# Editing a minibinder against a DUF4303 protein

A tryptophan sits on one helix of our target, a DUF4303 domain-containing protein from Gammaproteobacteria, with charged residues for neighbours. A 66-residue minibinder lays its first helix there and its third across nearby strands and loops. All structures and outcomes here are model predictions, and experiments could disagree.

Target: MEPIKKDELVEALVSAAIPSVENFFKEHAGERFFGLAVEILAEEGYFHVGASSEESFQSTIDSYSKSGESMEEIMGEGIRWNNQEWQYFDLNYDCMIWQEKWKSTLEKLNKYKEHMRNLTDSEWDAAQEEFSALFQSAGEEAYRQIIDSGVLNSVTKTHDFRSWVFEHHDVF

Starting binder: MSRKQFDILKDIIAEIVKNFDYETAEFLVEAILEYLLDEGFITPEQADEAYEVFEREARRHFGHRR

Every edit is to the binder. Each variant is built on the running best, initially the starting design, and compared with it.

## Asp7→Leu

Asp7, in helix 1, forms salt bridges with target Lys113 and Arg117 and rests on Trp124. Would leucine be a gain or a loss for binding?

Prediction: A loss.

Leucine touches target Glu43, Trp124 and Gln128, but that packing probably cannot repay two lost salt bridges.

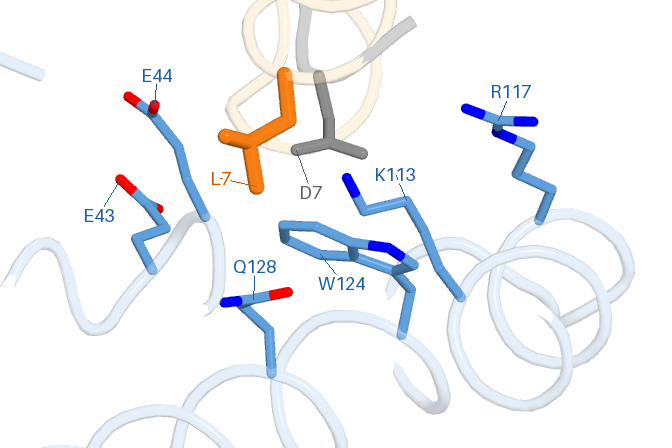
Asp7→Leu near target Lys113, Arg117 and Trp124, with the old side chain gray, the new one orange and target residues blue. Dashes in these pictures mark polar contacts in a single prediction; some don't hold up in repeat predictions, and the text doesn't count them.

## Asp7→Leu, Arg56→Gln and Arg60→Ser

Two helix 3 edits join Asp7→Leu. Arg56 contacts target Leu41, Glu44 and His168, while Arg60 contacts Tyr46, His48, Asp90 and Tyr93. Does this variant lose affinity?

Prediction: Yes, a great deal.

No reliable complex emerges, perhaps because both helices give up salt bridges at once.

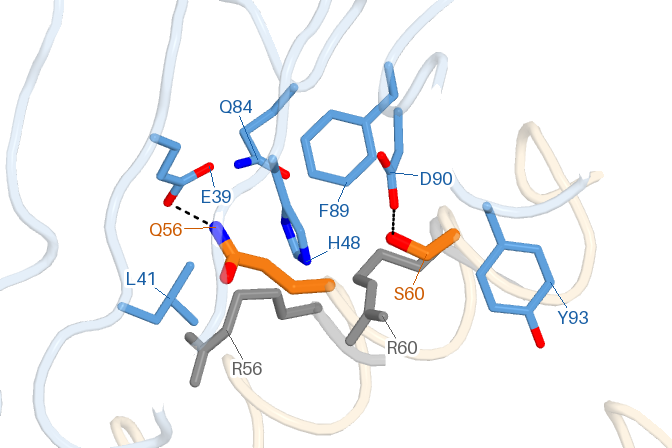
Arg56→Gln and Arg60→Ser near target Leu41, His48 and Asp90.

## Ser2→Phe and Arg3→Glu

Ser2 grazes the target. Arg3 pairs with target Asp125 and Glu129 and lies against Trp124 and Phe172. Do these edits strengthen or weaken the complex?

Prediction: They weaken it sharply.

The binder finds no convincing placement. Glutamate facing two acids could be repelled, though phenylalanine may share the blame.

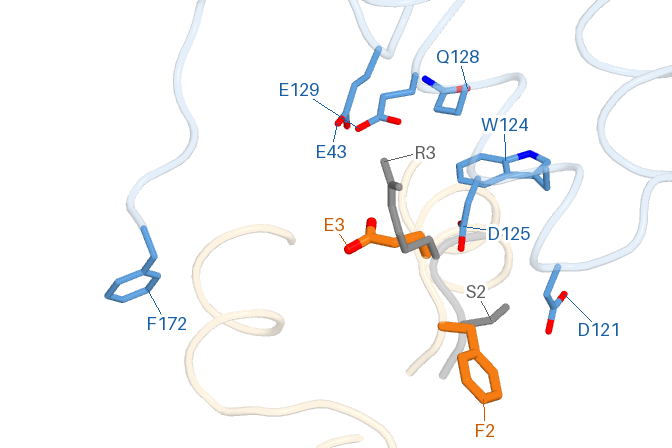
Ser2→Phe and Arg3→Glu near target Trp124, Asp125 and Glu129.

## Arg56→Gln and His64→Pro

Arg56 has a salt bridge to target Glu44 and a hydrogen bond to His168. His64, in the binder's tail, brushes target Thr60 and Glu85. Better, worse or a tie?

Prediction: A tie.

Gln56 hydrogen-bonds to target Gln84 and touches His168, while Pro64 meets Gln87. These contacts may offset the missing salt bridge.

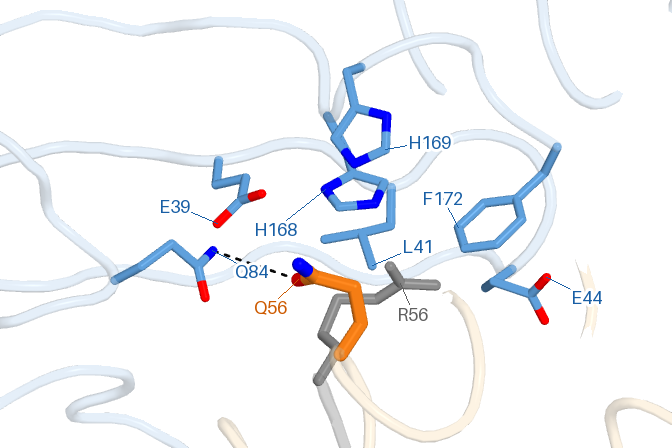
Arg56→Gln near target Glu44, Gln84 and His168.

## Ile8→Glu and Lys10→Tyr

In helix 1, Ile8 leans on target Arg117, and Lys10 pairs with Glu43 and Asp170. True or false: these edits boost affinity.

Prediction: False; affinity goes down.

Glu8 makes no lasting contact, and Tyr10 settles against target Phe172. Lost packing, lost charge pairing or both could be responsible.

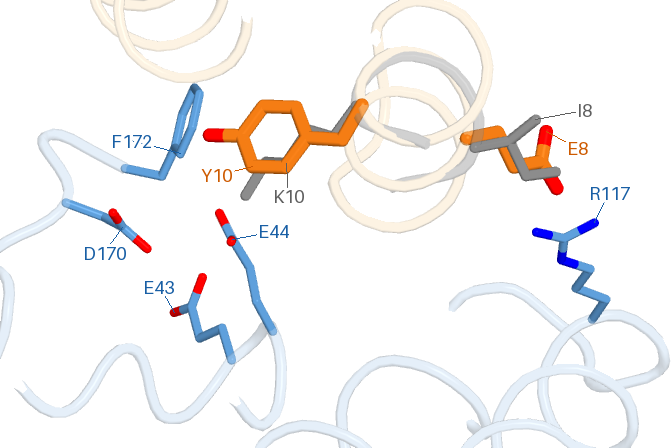
Ile8→Glu and Lys10→Tyr near target Glu43, Arg117 and Phe172.

## Arg65→Gln

Arg65, in the tail, only skims target Tyr64 and Glu85. Does the glutamine variant hold on more tightly?

Prediction: Seemingly not; its grip stays similar.

Glutamine makes no consistent contact, and there was probably little to lose.

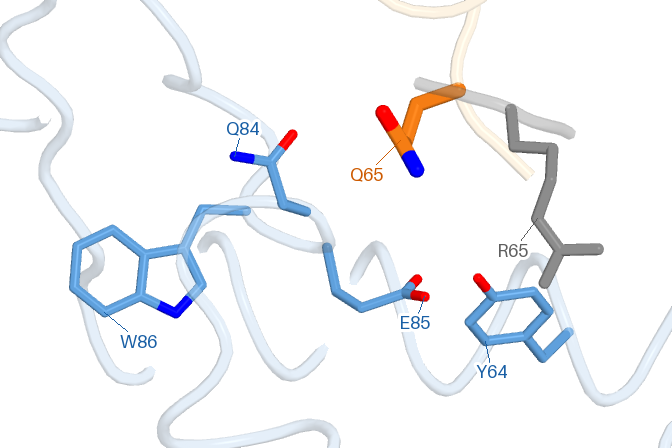
Arg65→Gln near target Tyr64 and Glu85.

## Lys4→Gln, Arg56→Phe and Arg59→Gln

Lys4 hydrogen-bonds to the target backbone at Arg117 and Leu119, and Arg59 does so at Gln84 and Trp86. Arg56 pairs with target Glu44. Gain or loss?

Prediction: A large loss.

The model cannot place the binder reliably. Removing three positive charges from an acid-rich interface is a plausible cause, but no edit can be singled out.

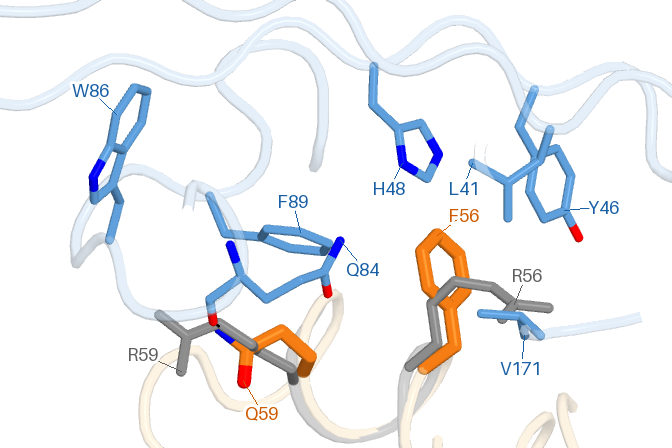
Arg56→Phe and Arg59→Gln near target Leu41, Gln84 and Trp86.

## Arg3→Gly, Val53→Phe and Arg60→Ser

Arg3 pairs with target Asp125 and Glu129, and Arg60 with Asp90. Val53, in helix 3, has no stable partner. Does this variant lose affinity?

Prediction: No, it gains affinity and becomes the running best.

Phe53 reaches target Glu44, Ser60 hydrogen-bonds to Asp90 and touches Tyr93, and Gly3 hardly meets the target. Binder Lys4 gains a salt bridge to target Asp121, while binder Arg56 loses its own. The helices may sit more comfortably, though the credit cannot be divided.

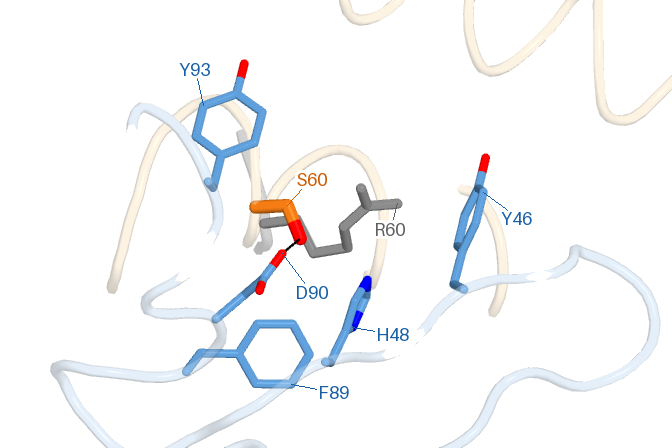
Arg60→Ser near target His48, Asp90 and Tyr93.

## Glu52→Asp

Glu52, in helix 3, rests against target Phe172. Does shortening it strengthen or weaken the complex?

Prediction: It does neither.

Aspartate loses that contact, which suggests it was worth little.

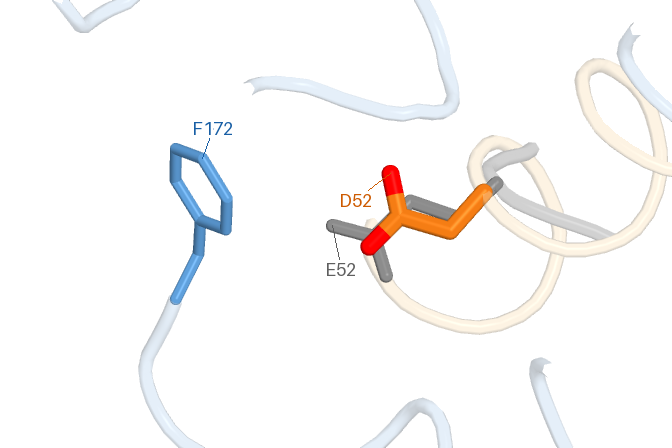
Glu52→Asp near target Phe172.

## Arg56→Pro

Arg56 now lies against target His168 and hydrogen-bonds to it. Is proline better, worse or a tie?

Prediction: Worse.

Pro56 touches target Leu41 but gives up the hydrogen bond. Lacking a backbone NH, it probably also strains helix 3.

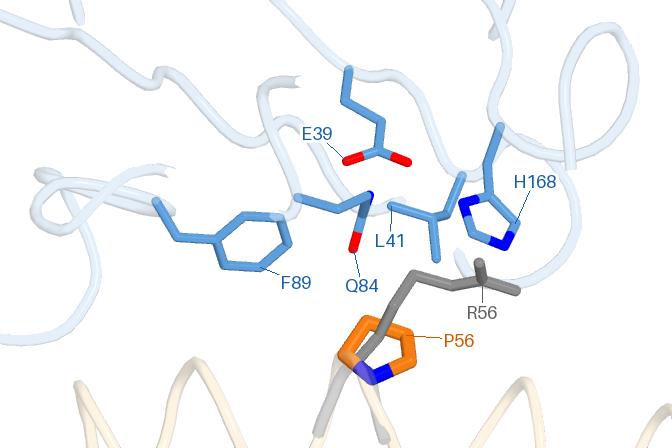
Arg56→Pro near target Leu41 and His168.

## Arg66→Phe

Arg66, the binder's last residue, has no steady partner on the target. True or false: phenylalanine boosts affinity.

Prediction: False; affinity stays level.

Phenylalanine finds no partner either, so its large ring apparently adds nothing.

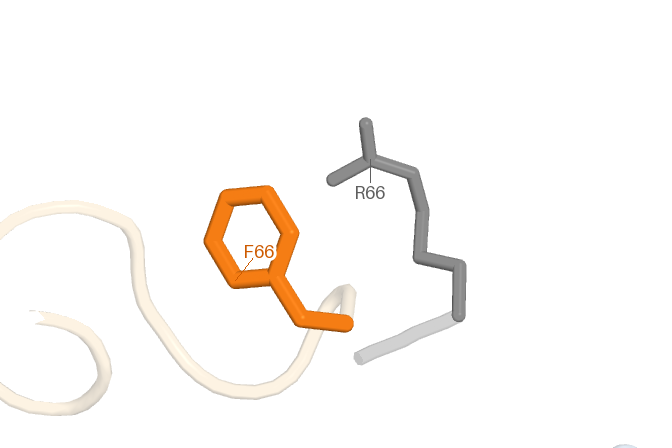
Arg66→Phe, with the old binder laid onto the new pose and no target residue close enough to draw.

## Arg56→Gln

Arg56 still engages target His168, without its original salt bridge. Does glutamine alone make the binder hold on more tightly?

Prediction: Seemingly yes, and this becomes the running best.

Gln56 nestles against target Leu41 and His168 and hydrogen-bonds to Gln84, while binder Glu52 picks up a hydrogen bond to target His168. Unlike in the earlier tie, there is no salt bridge to surrender and no accompanying proline, and either difference might matter.

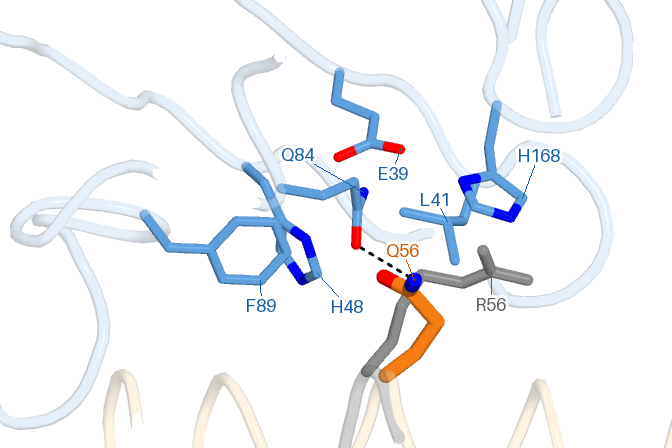
Arg56→Gln near target Leu41, Gln84 and His168.

## Asp11→Pro and Ser60→Ala

Asp11 pairs with target Arg117. Ser60 hydrogen-bonds to target Asp90 and touches Tyr93. Gain or loss?

Prediction: A large loss.

No trustworthy pose results. Proline probably disrupts helix 1 and alanine lacks serine's hydroxyl, so both ends of the interface may suffer.

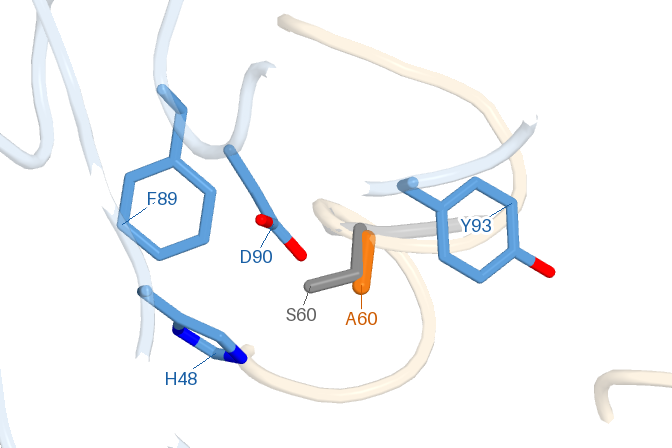
Ser60→Ala near target Asp90 and Tyr93, with the variant laid onto the earlier design's pose.

## Gly3→Val

Gly3 sits at the start of helix 1, just brushing target Trp124 and Asp125. Does the valine variant lose affinity?

Prediction: Yes, heavily.

The model no longer settles on a complex, and the contacts do not explain why. Arginine once fitted here, so branching beside the backbone is a likelier problem than size alone.

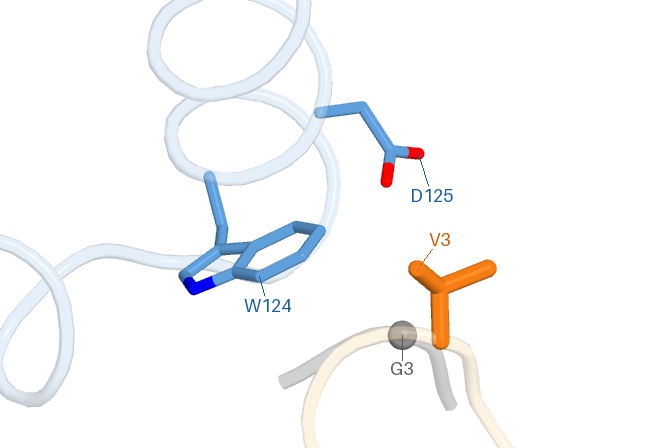
Gly3→Val near target Trp124 and Asp125.

## Ser2→Met and Glu52→Phe

Ser2 grazes target Asp121, and Glu52 hydrogen-bonds to target His168. Do these edits strengthen or weaken the complex?

Prediction: They weaken it.

Met2 has no regular partner. Phe52 lies against target Gln84 and His168, and binder Gln56 loses its contact with that histidine. The ring may upset a useful polar arrangement, though methionine's effect is not separated.

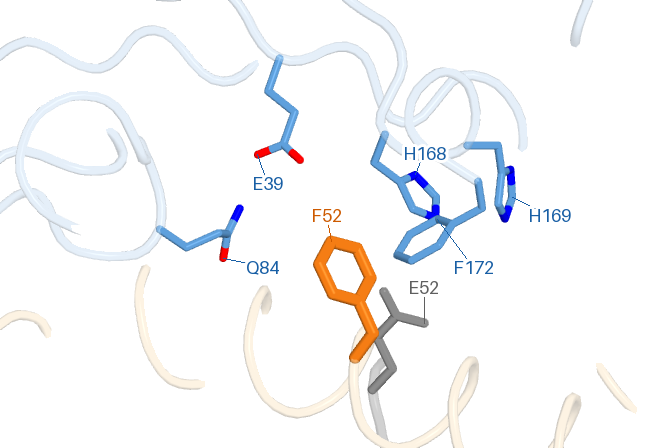
Glu52→Phe near target Gln84 and His168.

## His61→Lys

His61, late in helix 3, touches target Tyr93 and hydrogen-bonds to it. Is lysine better, worse or a tie?

Prediction: Better, making it the running best.

Lys61 keeps the packing without the hydrogen bond, and binder Ser60 sits closer against target Asp90. A flexible, helix-friendly side chain may help this end settle.

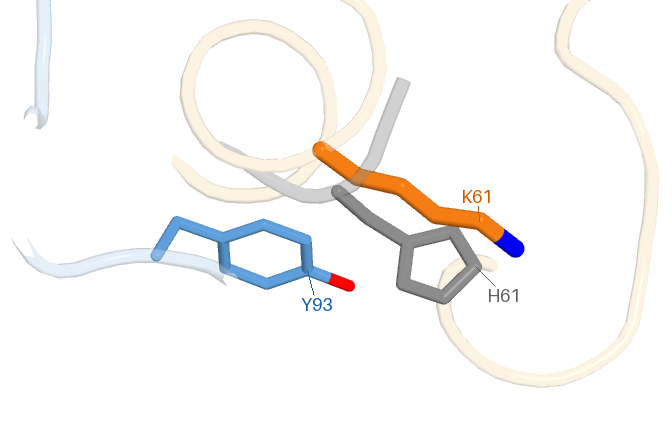
His61→Lys beside target Tyr93.

## Glu52→Asp and Glu57→Leu

Glu52 touches and hydrogen-bonds to target His168, and Glu57 does the same with target Tyr46. True or false: these edits boost affinity.

Prediction: True, affinity goes up, and both edits carry forward.

Asp52 keeps both interactions, Leu57 lies against target Tyr46, and binder Phe53 now reaches target Leu41. A better hydrophobic fit is plausible. Glu52→Asp tied earlier, but in a different background, so leucine cannot claim sole credit.

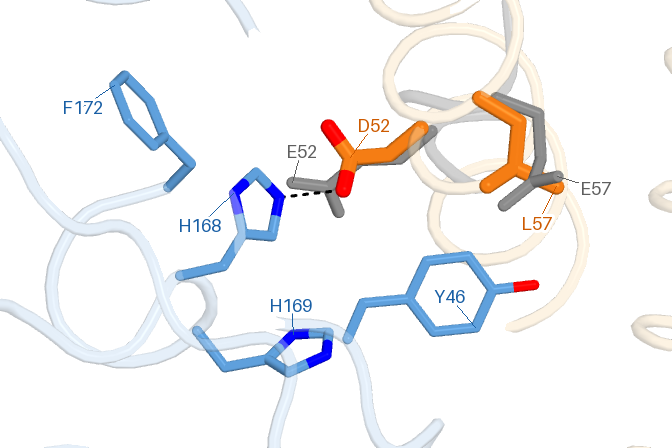
Glu52→Asp and Glu57→Leu near target Tyr46 and His168.

## Ile8→Trp and Asp52→Leu

Ile8 leans on target Arg117, and Asp52 hydrogen-bonds to target His168. Does this variant hold on more tightly?

Prediction: Seemingly not; its grip loosens greatly.

Trp8 scarcely reaches target Arg117, and Leu52 leaves the histidine for Phe172. Each edit gives up an established contact, and either could drive the decline.

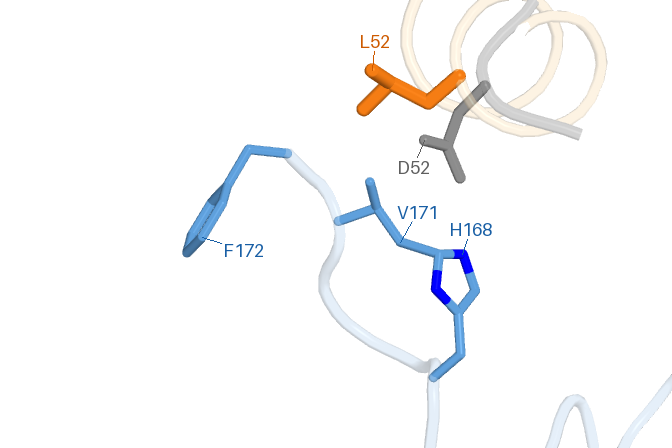
Asp52→Leu near target His168 and Phe172.

## What this target wants

The overall best carries Arg3→Gly, Glu52→Asp, Val53→Phe, Arg56→Gln, Glu57→Leu, Arg60→Ser and His61→Lys. It is predicted to bind far better than the start, with a confidently modelled interface.

Final binder: MSGKQFDILKDIIAEIVKNFDYETAEFLVEAILEYLLDEGFITPEQADEAYDFFEQLARSKFGHRR

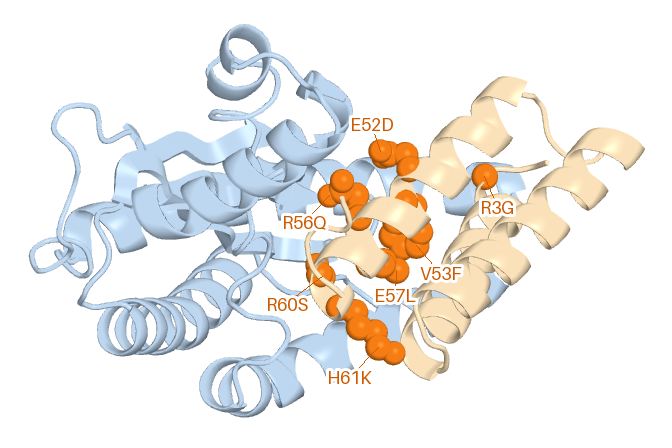
The final complex, with the target pale blue, the binder pale orange and side chains that differ from the start as orange spheres.

On helix 1, the predictions favor complementary charges. Binder Asp7 and Asp11 pair with target Lys113 and Arg117, binder Lys4 with target Asp121, and binder Lys10 with target Glu43 and Glu44. Binder Ile8 supplies packing against target Arg117.

On helix 3, they favor hydrophobic Phe53 and Leu57 over the target patch around Leu41 and Tyr46, flanked by polar residues. Binder Asp52 hydrogen-bonds to target His168, binder Gln56 and Arg59 to target Gln84, and binder Ser60 to target His48 and Asp90. Binder Lys61 rests on target Tyr93. The tail touches the target in the final model, but editing it brought no predicted gain.

The predictions argue against proline inside the helices, valine at position 3 and leucine at 7. Less certainly, since these edits came with others, they discourage glutamate at 3, replacing Ile8, and hydrophobic side chains at 52.